The target was a CoA-binding protein with this sequence: MSIDEKTIREFLDKKNVIAVIGVSSDPEKYGNRVFFDLLKGGYKTYAVHKDGGKINNHERYTSIKNLPEKPDVVDIVVPPNITENIVKECKDLGIEKIWMQPGSESQKAIDYCNKNNMKTLYGVCIMVEKER

The starting binder was an antibody Fv: VH: DVQLQESGPSLVKPSQTLSLTCSVTGDSVSEDFWSWIRKFPGNRLEYMGYVDLDGKAYYNPSLKSRISITRDTSKNQYYLDLNSVTTEDTATYYCANFFDNYWGQGTLVTVSA VL: DIVLTQSPATLSVTPGNSVSLSCRASQSVDFKLHWYQQKSHESPRLLIKYASSLMSGIPSRFRGRGRGTRFRLSINSVETEDFGMYFCQQVDSRPSTFGGGTKLEIK

In silico complex, binder last:
Amino acid sequence: MSIDEKTIREFLDKKNVIAVIGVSSDPEKYGNRVFFDLLKGGYKTYAVHKDGGKINNHERYTSIKNLPEKPDVVDIVVPPNITENIVKECKDLGIEKIWMQPGSESQKAIDYCNKNNMKTLYGVCIMVEKER
Amino acid sequence: DVQLQESGPSLVKPSQTLSLTCSVTGDSVSEDFWSWIRKFPGNRLEYMGYVDLDGKAYYNPSLKSRISITRDTSKNQYYLDLNSVTTEDTATYYCANFFDNYWGQGTLVTVSA
Amino acid sequence: DIVLTQSPATLSVTPGNSVSLSCRASQSVDFKLHWYQQKSHESPRLLIKYASSLMSGIPSRFRGRGRGTRFRLSINSVETEDFGMYFCQQVDSRPSTFGGGTKLEIK
Repeated sequence: MSIDEKTIREFLDKKNVIAVIGVSSDPEKYGNRVFFDLLKGGYKTYAVHKDGGKINNHERYTSIKNLPEKPDVVDIVVPPNITENIVKECKDLGIEKIWMQPGSESQKAIDYCNKNNMKTLYGVCIMVEKER
Repeated sequence: DVQLQESGPSLVKPSQTLSLTCSVTGDSVSEDFWSWIRKFPGNRLEYMGYVDLDGKAYYNPSLKSRISITRDTSKNQYYLDLNSVTTEDTATYYCANFFDNYWGQGTLVTVSA
Repeated sequence: DIVLTQSPATLSVTPGNSVSLSCRASQSVDFKLHWYQQKSHESPRLLIKYASSLMSGIPSRFRGRGRGTRFRLSINSVETEDFGMYFCQQVDSRPSTFGGGTKLEIK
């Protein structure tokens, strides 16, 4: 469990633009709940999902590179094997703050981030840490 | 601070429609997701459904043909309609928001001839 | 539907002692399980969300753990205000479901 309070505060700075990867259109799925919880918390947040479209009044972008701006933090809510690909995409885009939600962690992805000087959080839920 | 309060009849006859109102203060009904949950005698809780930011409703499949959840943003209220009730629908009914876990006090509705 | 089985049904405890309440799911719900407290004539109060995340304002003597199909809520040094019903809720699969509850009562 990666619990460094300083790192958590850095990732949750209100100035950060956050991209949530894996935002299902189903409001009961974890990625959807994460996206809307961050919006309610006052964060500038983008939704990413391969299916695209809209959820309520919000665009759902098909990839990180298609976002209207580079996010400061990428919050990952996809299966571990997909996480491994997402962190490589983040590296290519110069994104250095990666938060892997519970259920999305991959040791390969963590190792890849460490090797490339990308900061990671994992084992803790962004919705919970936002309220601390 | 967000407050929710249920209102409606405490007694409904079998085969009638149970209709409840949730009045919301401290938040706008259009800015959150809003749920109905009920508690049966014997402490069994059932998640009935919710309405989203656009007013689209999602229902527990066990209630699908009988349930309607709607809202009126001008009155800052949302509603439960449950059709064709039986004595098995006797329960305490709660309104609640989806994300912040604010609950109303609950209202007991008895279905009895 | 995912069935949540809570045990024991009733747990009698002397204040100052510690207890552990169990919730078992009929299939994996990963970490997506919440715990509620409900006292007589009150609405449910969310204690812990997502298995282990303590809600703001809930005393640190409450602790959740578990993943998959087996979850526990622990209360270290039970206080008189802790007596009441405790429910688990899964939010992994539609429809969301609740356990049957554990009554925590004074011994």

Binder residues carry H: or L: for the heavy or light chain, target residues have no prefix, and numbering is sequential along each chain. All structures and binding outcomes here were computed, and nothing was measured.

The site combined a loop bearing D26, P27 and E28 with a helix presenting Y30, R33, F36, D37 and K40, plus hydrophobic surface at P102, M127 and V128. In the starting model, H:D27 and H:D32 formed salt bridges with K40, while L:R94 paired with D26 and E28. Binder aromatics covered P27, Y30, R33 and F36. Each round modified the best design so far, called the template, and was judged against it.

## Round 1: CDR-H1 and CDR-H3

The replacements were E to L at position H:31, F to L at H:98, F to Y at H:99 and D to Y at H:100. Computed binding went down sharply.

H:F98 and H:F99 had both rested against R33, whereas H:E31 only grazed K40 and H:D100 had no stable partner. The variant could not be placed reliably, so its contacts were unknown. Aromatic rings suit arginine's flat guanidinium group, and disturbing that pair was one plausible cause.

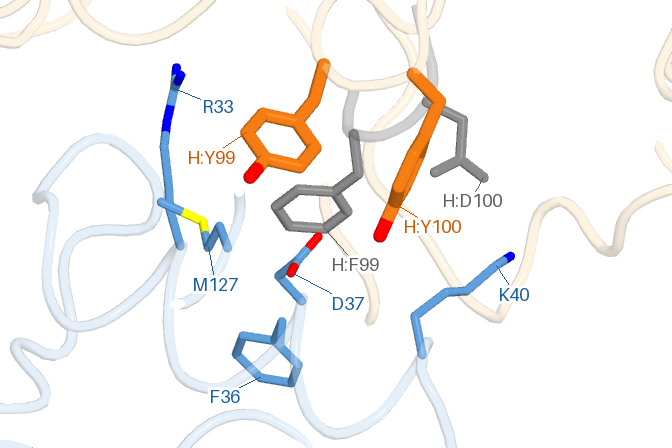
F to Y at H:99 and D to Y at H:100 are overlaid on the template's pose, with old side chains gray, new ones orange, and target residues R33, F36, D37, K40 and M127 blue. In every panel, a dashed line is a polar contact in that particular model; the text goes by what most predictions agree on, which may be fewer bonds.

## Round 2: CDR-H2, CDR-L1 and CDR-L2

This round combined Y to Q at position H:58, F to L at L:31, K to V at L:32 and S to G at L:53. The variant was predicted to bind worse, so the starting design remained the template.

Previously, H:Y58 had touched P27, L:F31 had lain against Y30 and P102, L:K32 had brushed Y30, and L:S53 had met V128. No dependable pose emerged afterward. Prolines pack well against aromatic faces, so removing two such rings may have hurt.

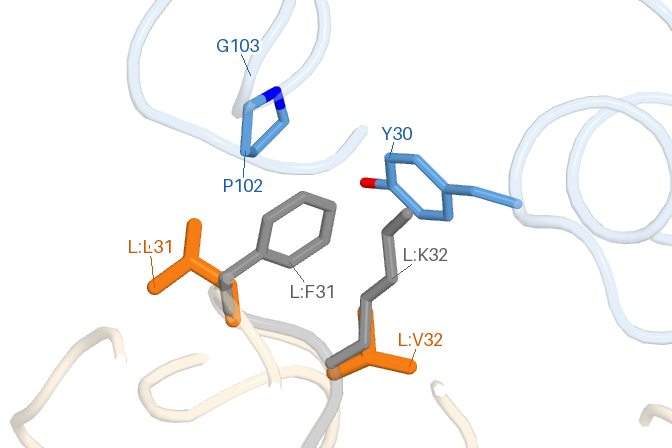
F to L at L:31 and K to V at L:32 are shown near Y30, P102 and G103.

## Round 3: CDR-H1, CDR-H2 and CDR-L3

Next came D to W at position H:32, F to W at H:33, Y to L at H:58 and V to E at L:91. Together they were expected to enhance affinity, and all four entered the template.

H:W32 gave up the aspartate's salt bridge but spread across F36, D37 and K40. H:W33 kept the contacts with P27 and F36 and also reached R33. Where valine had only skimmed E28 and R33, L:E91 formed a salt bridge with R33. H:L58 lost P27 and merely grazed E28. Broader aromatic coverage of the helix and the new charge pair probably outweighed the losses, although no replacement was tested alone.

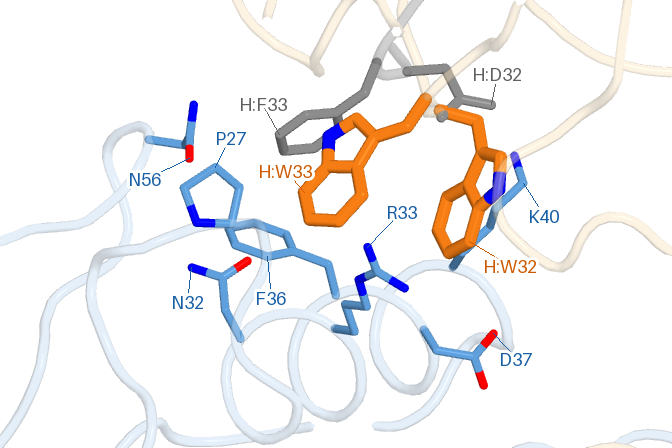
D to W at H:32 and F to W at H:33 are shown with P27, R33, F36, D37 and K40.

## Round 4: CDR-L1 and the light framework

L to V at position L:33 was paired with K to W at L:49. The pair was computed to be strongly unfavorable and was dropped.

L:L33 had made no lasting target contact, while L:K49 had leaned on V128. The variant had no trustworthy pose, and the old contacts did not explain so large a decline.

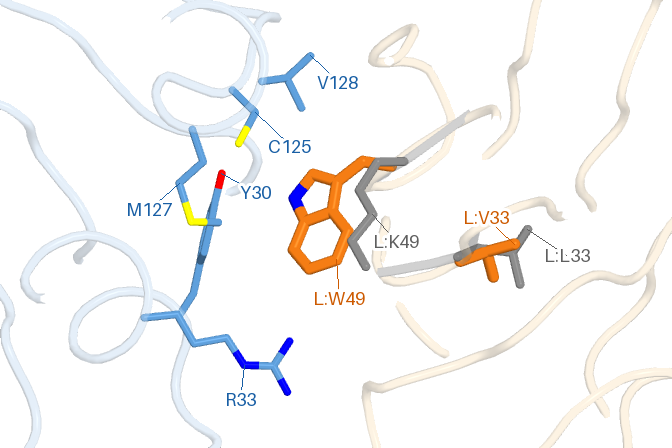
K to W at L:49 and L to V at L:33 appear with Y30, R33, C125, M127 and V128.

## Round 5: CDR-H3 and the light framework

K to W at position L:49 returned, now with D to L at H:100. Computed binding went up, and both were carried forward.

L:W49 lay against M127 instead of V128, a reasonable match because methionine sits comfortably on aromatic rings. H:L100, like the aspartate, had no steady target partner. Elsewhere, H:F98 moved from R33 to P27 and E28, H:L53 picked up N56, H:W32 lost D37, and L:Y50 lost C125. Given round 4, the tryptophan's value may have depended on its companion replacement.

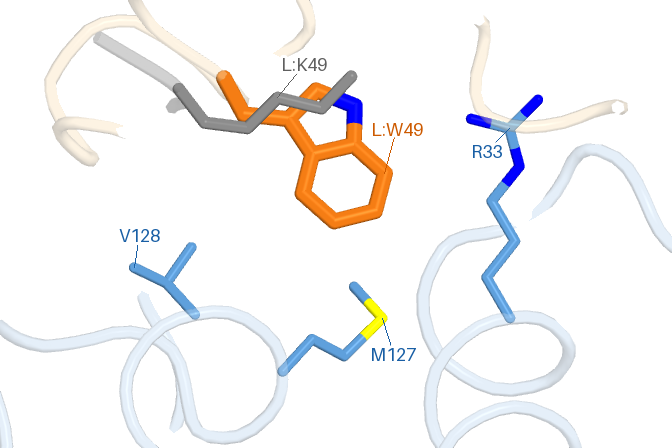
K to W at L:49 is shown beside R33, M127 and V128.

## Round 6: CDR-L1 and CDR-L3

With F to D at position L:31 and E to G at L:91, the design was far less likely to bind, by the model.

L:F31 had covered Y30, P102 and G103, and L:E91 had paired with R33. No reliable new contacts were available. Aspartate would put a charge against a largely nonpolar patch, and glycine cannot supply the salt bridge, so either could have been responsible.

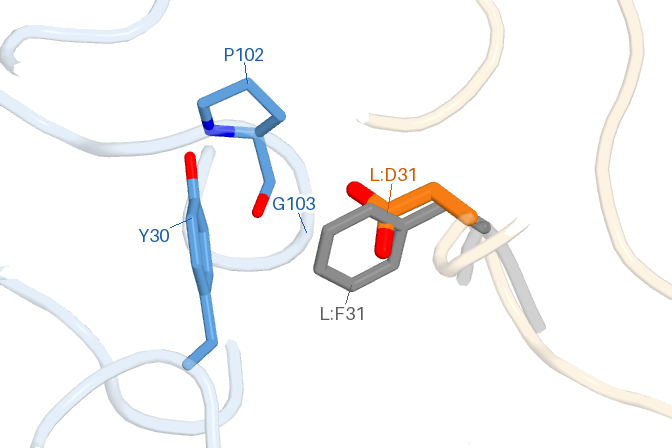
F to D at L:31 is overlaid on the template's pose near Y30, P102 and G103.

## Round 7: CDR-H2 and CDR-H3

L to V at position H:53 and F to L at H:98 were together expected to reduce affinity, and neither was kept.

H:V53 still touched N56 but no longer reached F36. H:L98 retained P27 and lost E28. Both side chains stayed hydrophobic while shrinking, which suggested that reach mattered as well as nonpolar character.

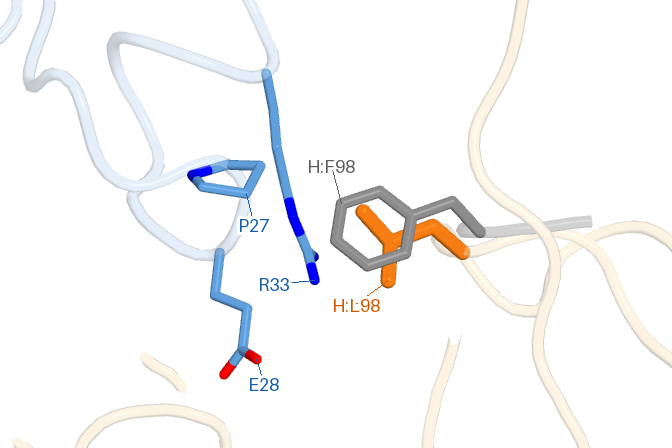
F to L at H:98 is shown with P27, E28 and R33.

## Round 8: CDR-H3 and CDR-L3

The replacements were F to W at position H:98 and R to K at L:94. This variant was predicted to bind much worse.

Both positions had faced the acidic loop, H:F98 against P27 and E28, and L:R94 bridging D26 and E28. The model settled on no convincing arrangement. Tryptophan may have been too bulky, or lysine less able than arginine to engage two carboxylates at once.

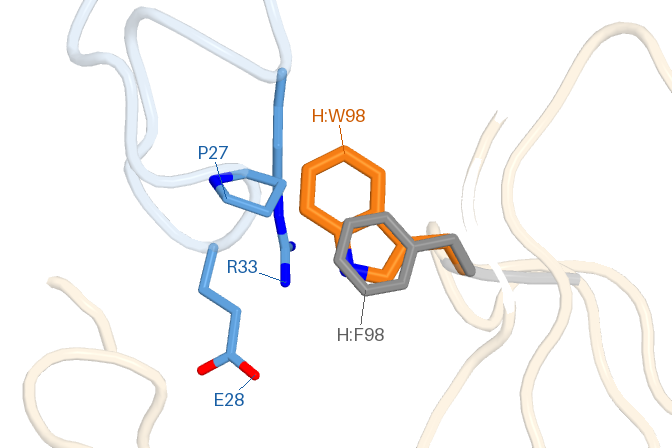
F to W at H:98 appears beside P27, E28 and R33.

## Round 9: Positions H:31 and H:33

After E to D at position H:31 and W to V at H:33, both in CDR-H1, computed binding went down steeply.

H:E31 had been only marginally in touch with K40, while H:W33 had spanned P27 and F36. The new pose was uncertain, but the loss of tryptophan seemed the likelier cause, since a small, branched valine could hardly cover both.

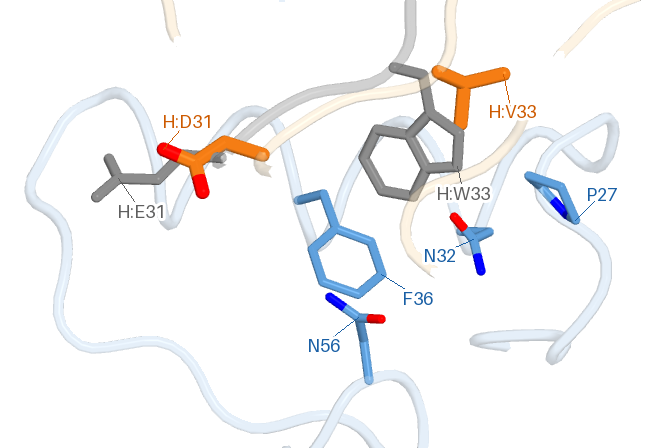
W to V at H:33 and E to D at H:31 are shown with P27, N32, F36 and N56.

## Round 10: Loops on both chains

This round introduced D to R at position H:54, F to I at H:99, F to L at L:31 and R to E at L:94. The set was computed to be highly unfavorable.

In the template, H:D54 in CDR-H2 had hydrogen-bonded to N56, H:F99 had contacted R33, D37 and M127, and L:F31 had covered the Y30 patch. The variant lacked a credible pose. Besides the loss of two rings, reversing the charge at L:94 probably turned attraction to D26 and E28 into repulsion.

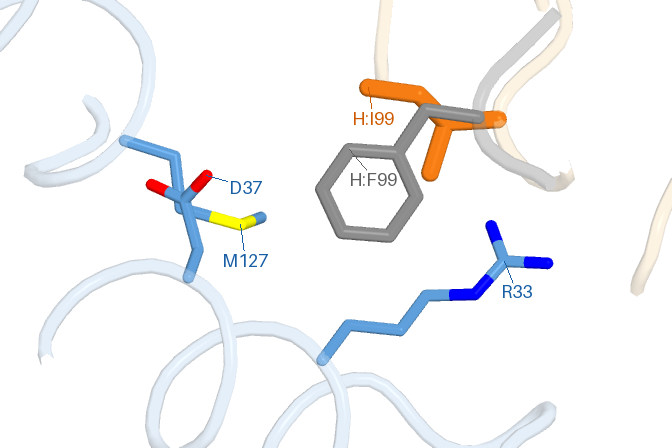
F to I at H:99 is overlaid on the template's pose near R33, D37 and M127.

## Round 11: Heavy-chain aromatics, CDR-L2 and CDR-L3

W to F at position H:33 came with F to G at H:98, A to S at L:51 and E to V at L:91. By the model, binding became much less likely, leaving the round 5 template in place.

L:A51 had no regular target contact, but H:W33 and H:F98 had both met P27, and L:E91 had held R33. With no reliable pose to inspect, the simplest inference was that less aromatic surface and a missing salt bridge cost too much.

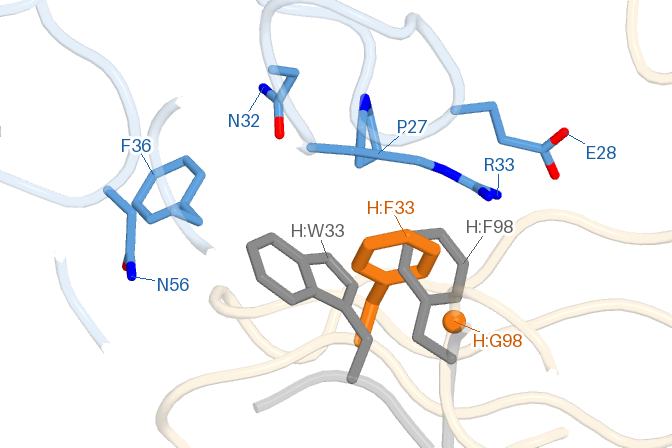
W to F at H:33 and F to G at H:98 appear with P27, E28, R33 and F36.

## Round 12: Positions L:32 and L:33

CDR-L1 received K to H at position L:32 and L to V at L:33. The result was predicted to bind better and became the template.

L:K32 had sat close to the similarly charged K29. Neither new residue contacted the target consistently, so the mostly neutral histidine may have helped by relieving repulsion. The same valine had been part of the decline in round 4, and its own contribution remained unresolved.

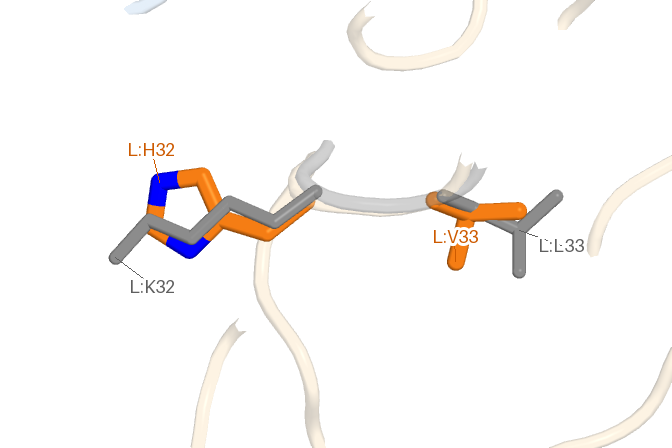
K to H at L:32 and L to V at L:33 are shown, with no target residue near enough to draw.

## Round 13: CDR-H1 and CDR-L2

W to F at position H:33 was combined with L to I at L:54. Computed binding went down, and the template stood.

H:F33 kept P27 but lost F36. L:I54 preserved leucine's backbone hydrogen bond to R132, and L:D92 gained one to K29. The missing F36 contact was the most visible explanation, consistent with the declines whenever H:W33 was made smaller, though an isoleucine effect could not be excluded.

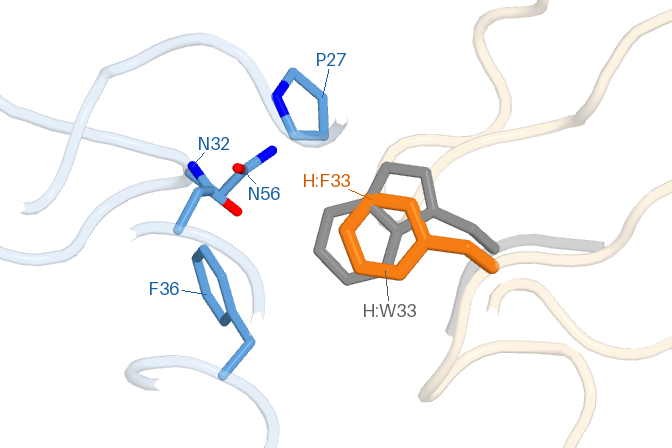
W to F at H:33 is shown with P27, N32, F36 and N56.

## Round 14: Positions H:27 and H:31

D to E at position H:27 and E to Y at H:31, both in CDR-H1, were expected to reduce affinity greatly.

H:D27 had formed a salt bridge with K40, while H:E31 had no persistent contact by this stage. The variant could not be positioned with confidence. A longer acid might have spoiled the bridge's geometry, or tyrosine might have disturbed the loop.

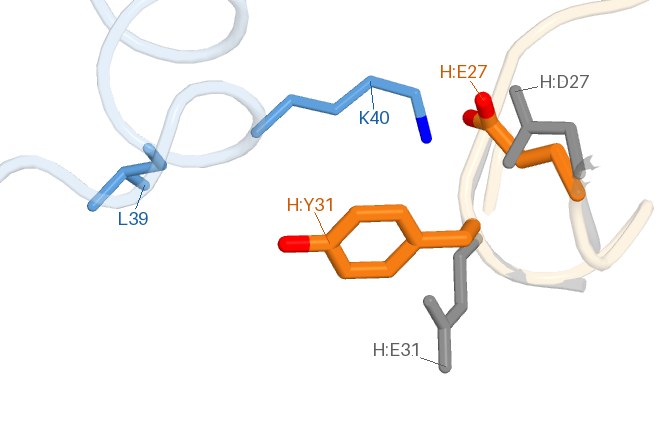
D to E at H:27 and E to Y at H:31 are overlaid on the template's pose near L39 and K40.

The best design overall came from round 12 and was predicted to bind far better than the start, with a confidently modelled interface. It carried the replacements from rounds 3, 5 and 12: VH: DVQLQESGPSLVKPSQTLSLTCSVTGDSVSEWWWSWIRKFPGNRLEYMGYVDLDGKALYNPSLKSRISITRDTSKNQYYLDLNSVTTEDTATYYCANFFLNYWGQGTLVTVSA VL: DIVLTQSPATLSVTPGNSVSLSCRASQSVDFHVHWYQQKSHESPRLLIWYASSLMSGIPSRFRGRGRGTRFRLSINSVETEDFGMYFCQQEDSRPSTFGGGTKLEIK

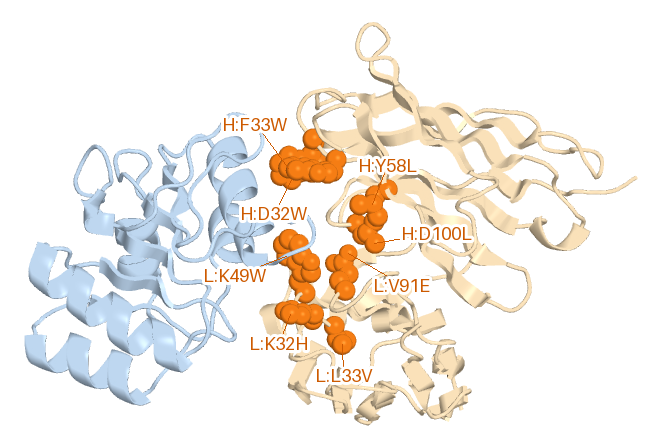
The whole final complex is shown with the target pale blue, the binder pale orange, and side chains that differ from the start as orange spheres.

For this target, the predictions favored broad aromatic coverage. Tryptophans at H:32 and H:33 shared F36 and reached K40 and P27, respectively. Phenylalanines suited H:98 against P27 and E28, H:99 against R33, D37 and M127, and L:31 against Y30, P102 and G103. L:W49 covered M127, and H:L53 spanned F36 and N56.

The favored design also matched charges: H:D27 with K40, L:E91 with R33, and L:R94 with D26 and E28. Hydrogen bonds ran from H:Y50 to E28, L:Y50 to R33, and the L:54 backbone to R132.

Because replacements always came in groups, advice on single positions remained an inference. Within that limit, the predictions argued against shrinking the contact aromatics, breaking those three salt bridges, or leaving a positive charge near K29. Even conservative replacements at H:27, H:98 and L:94 appeared only in variants computed to bind worse.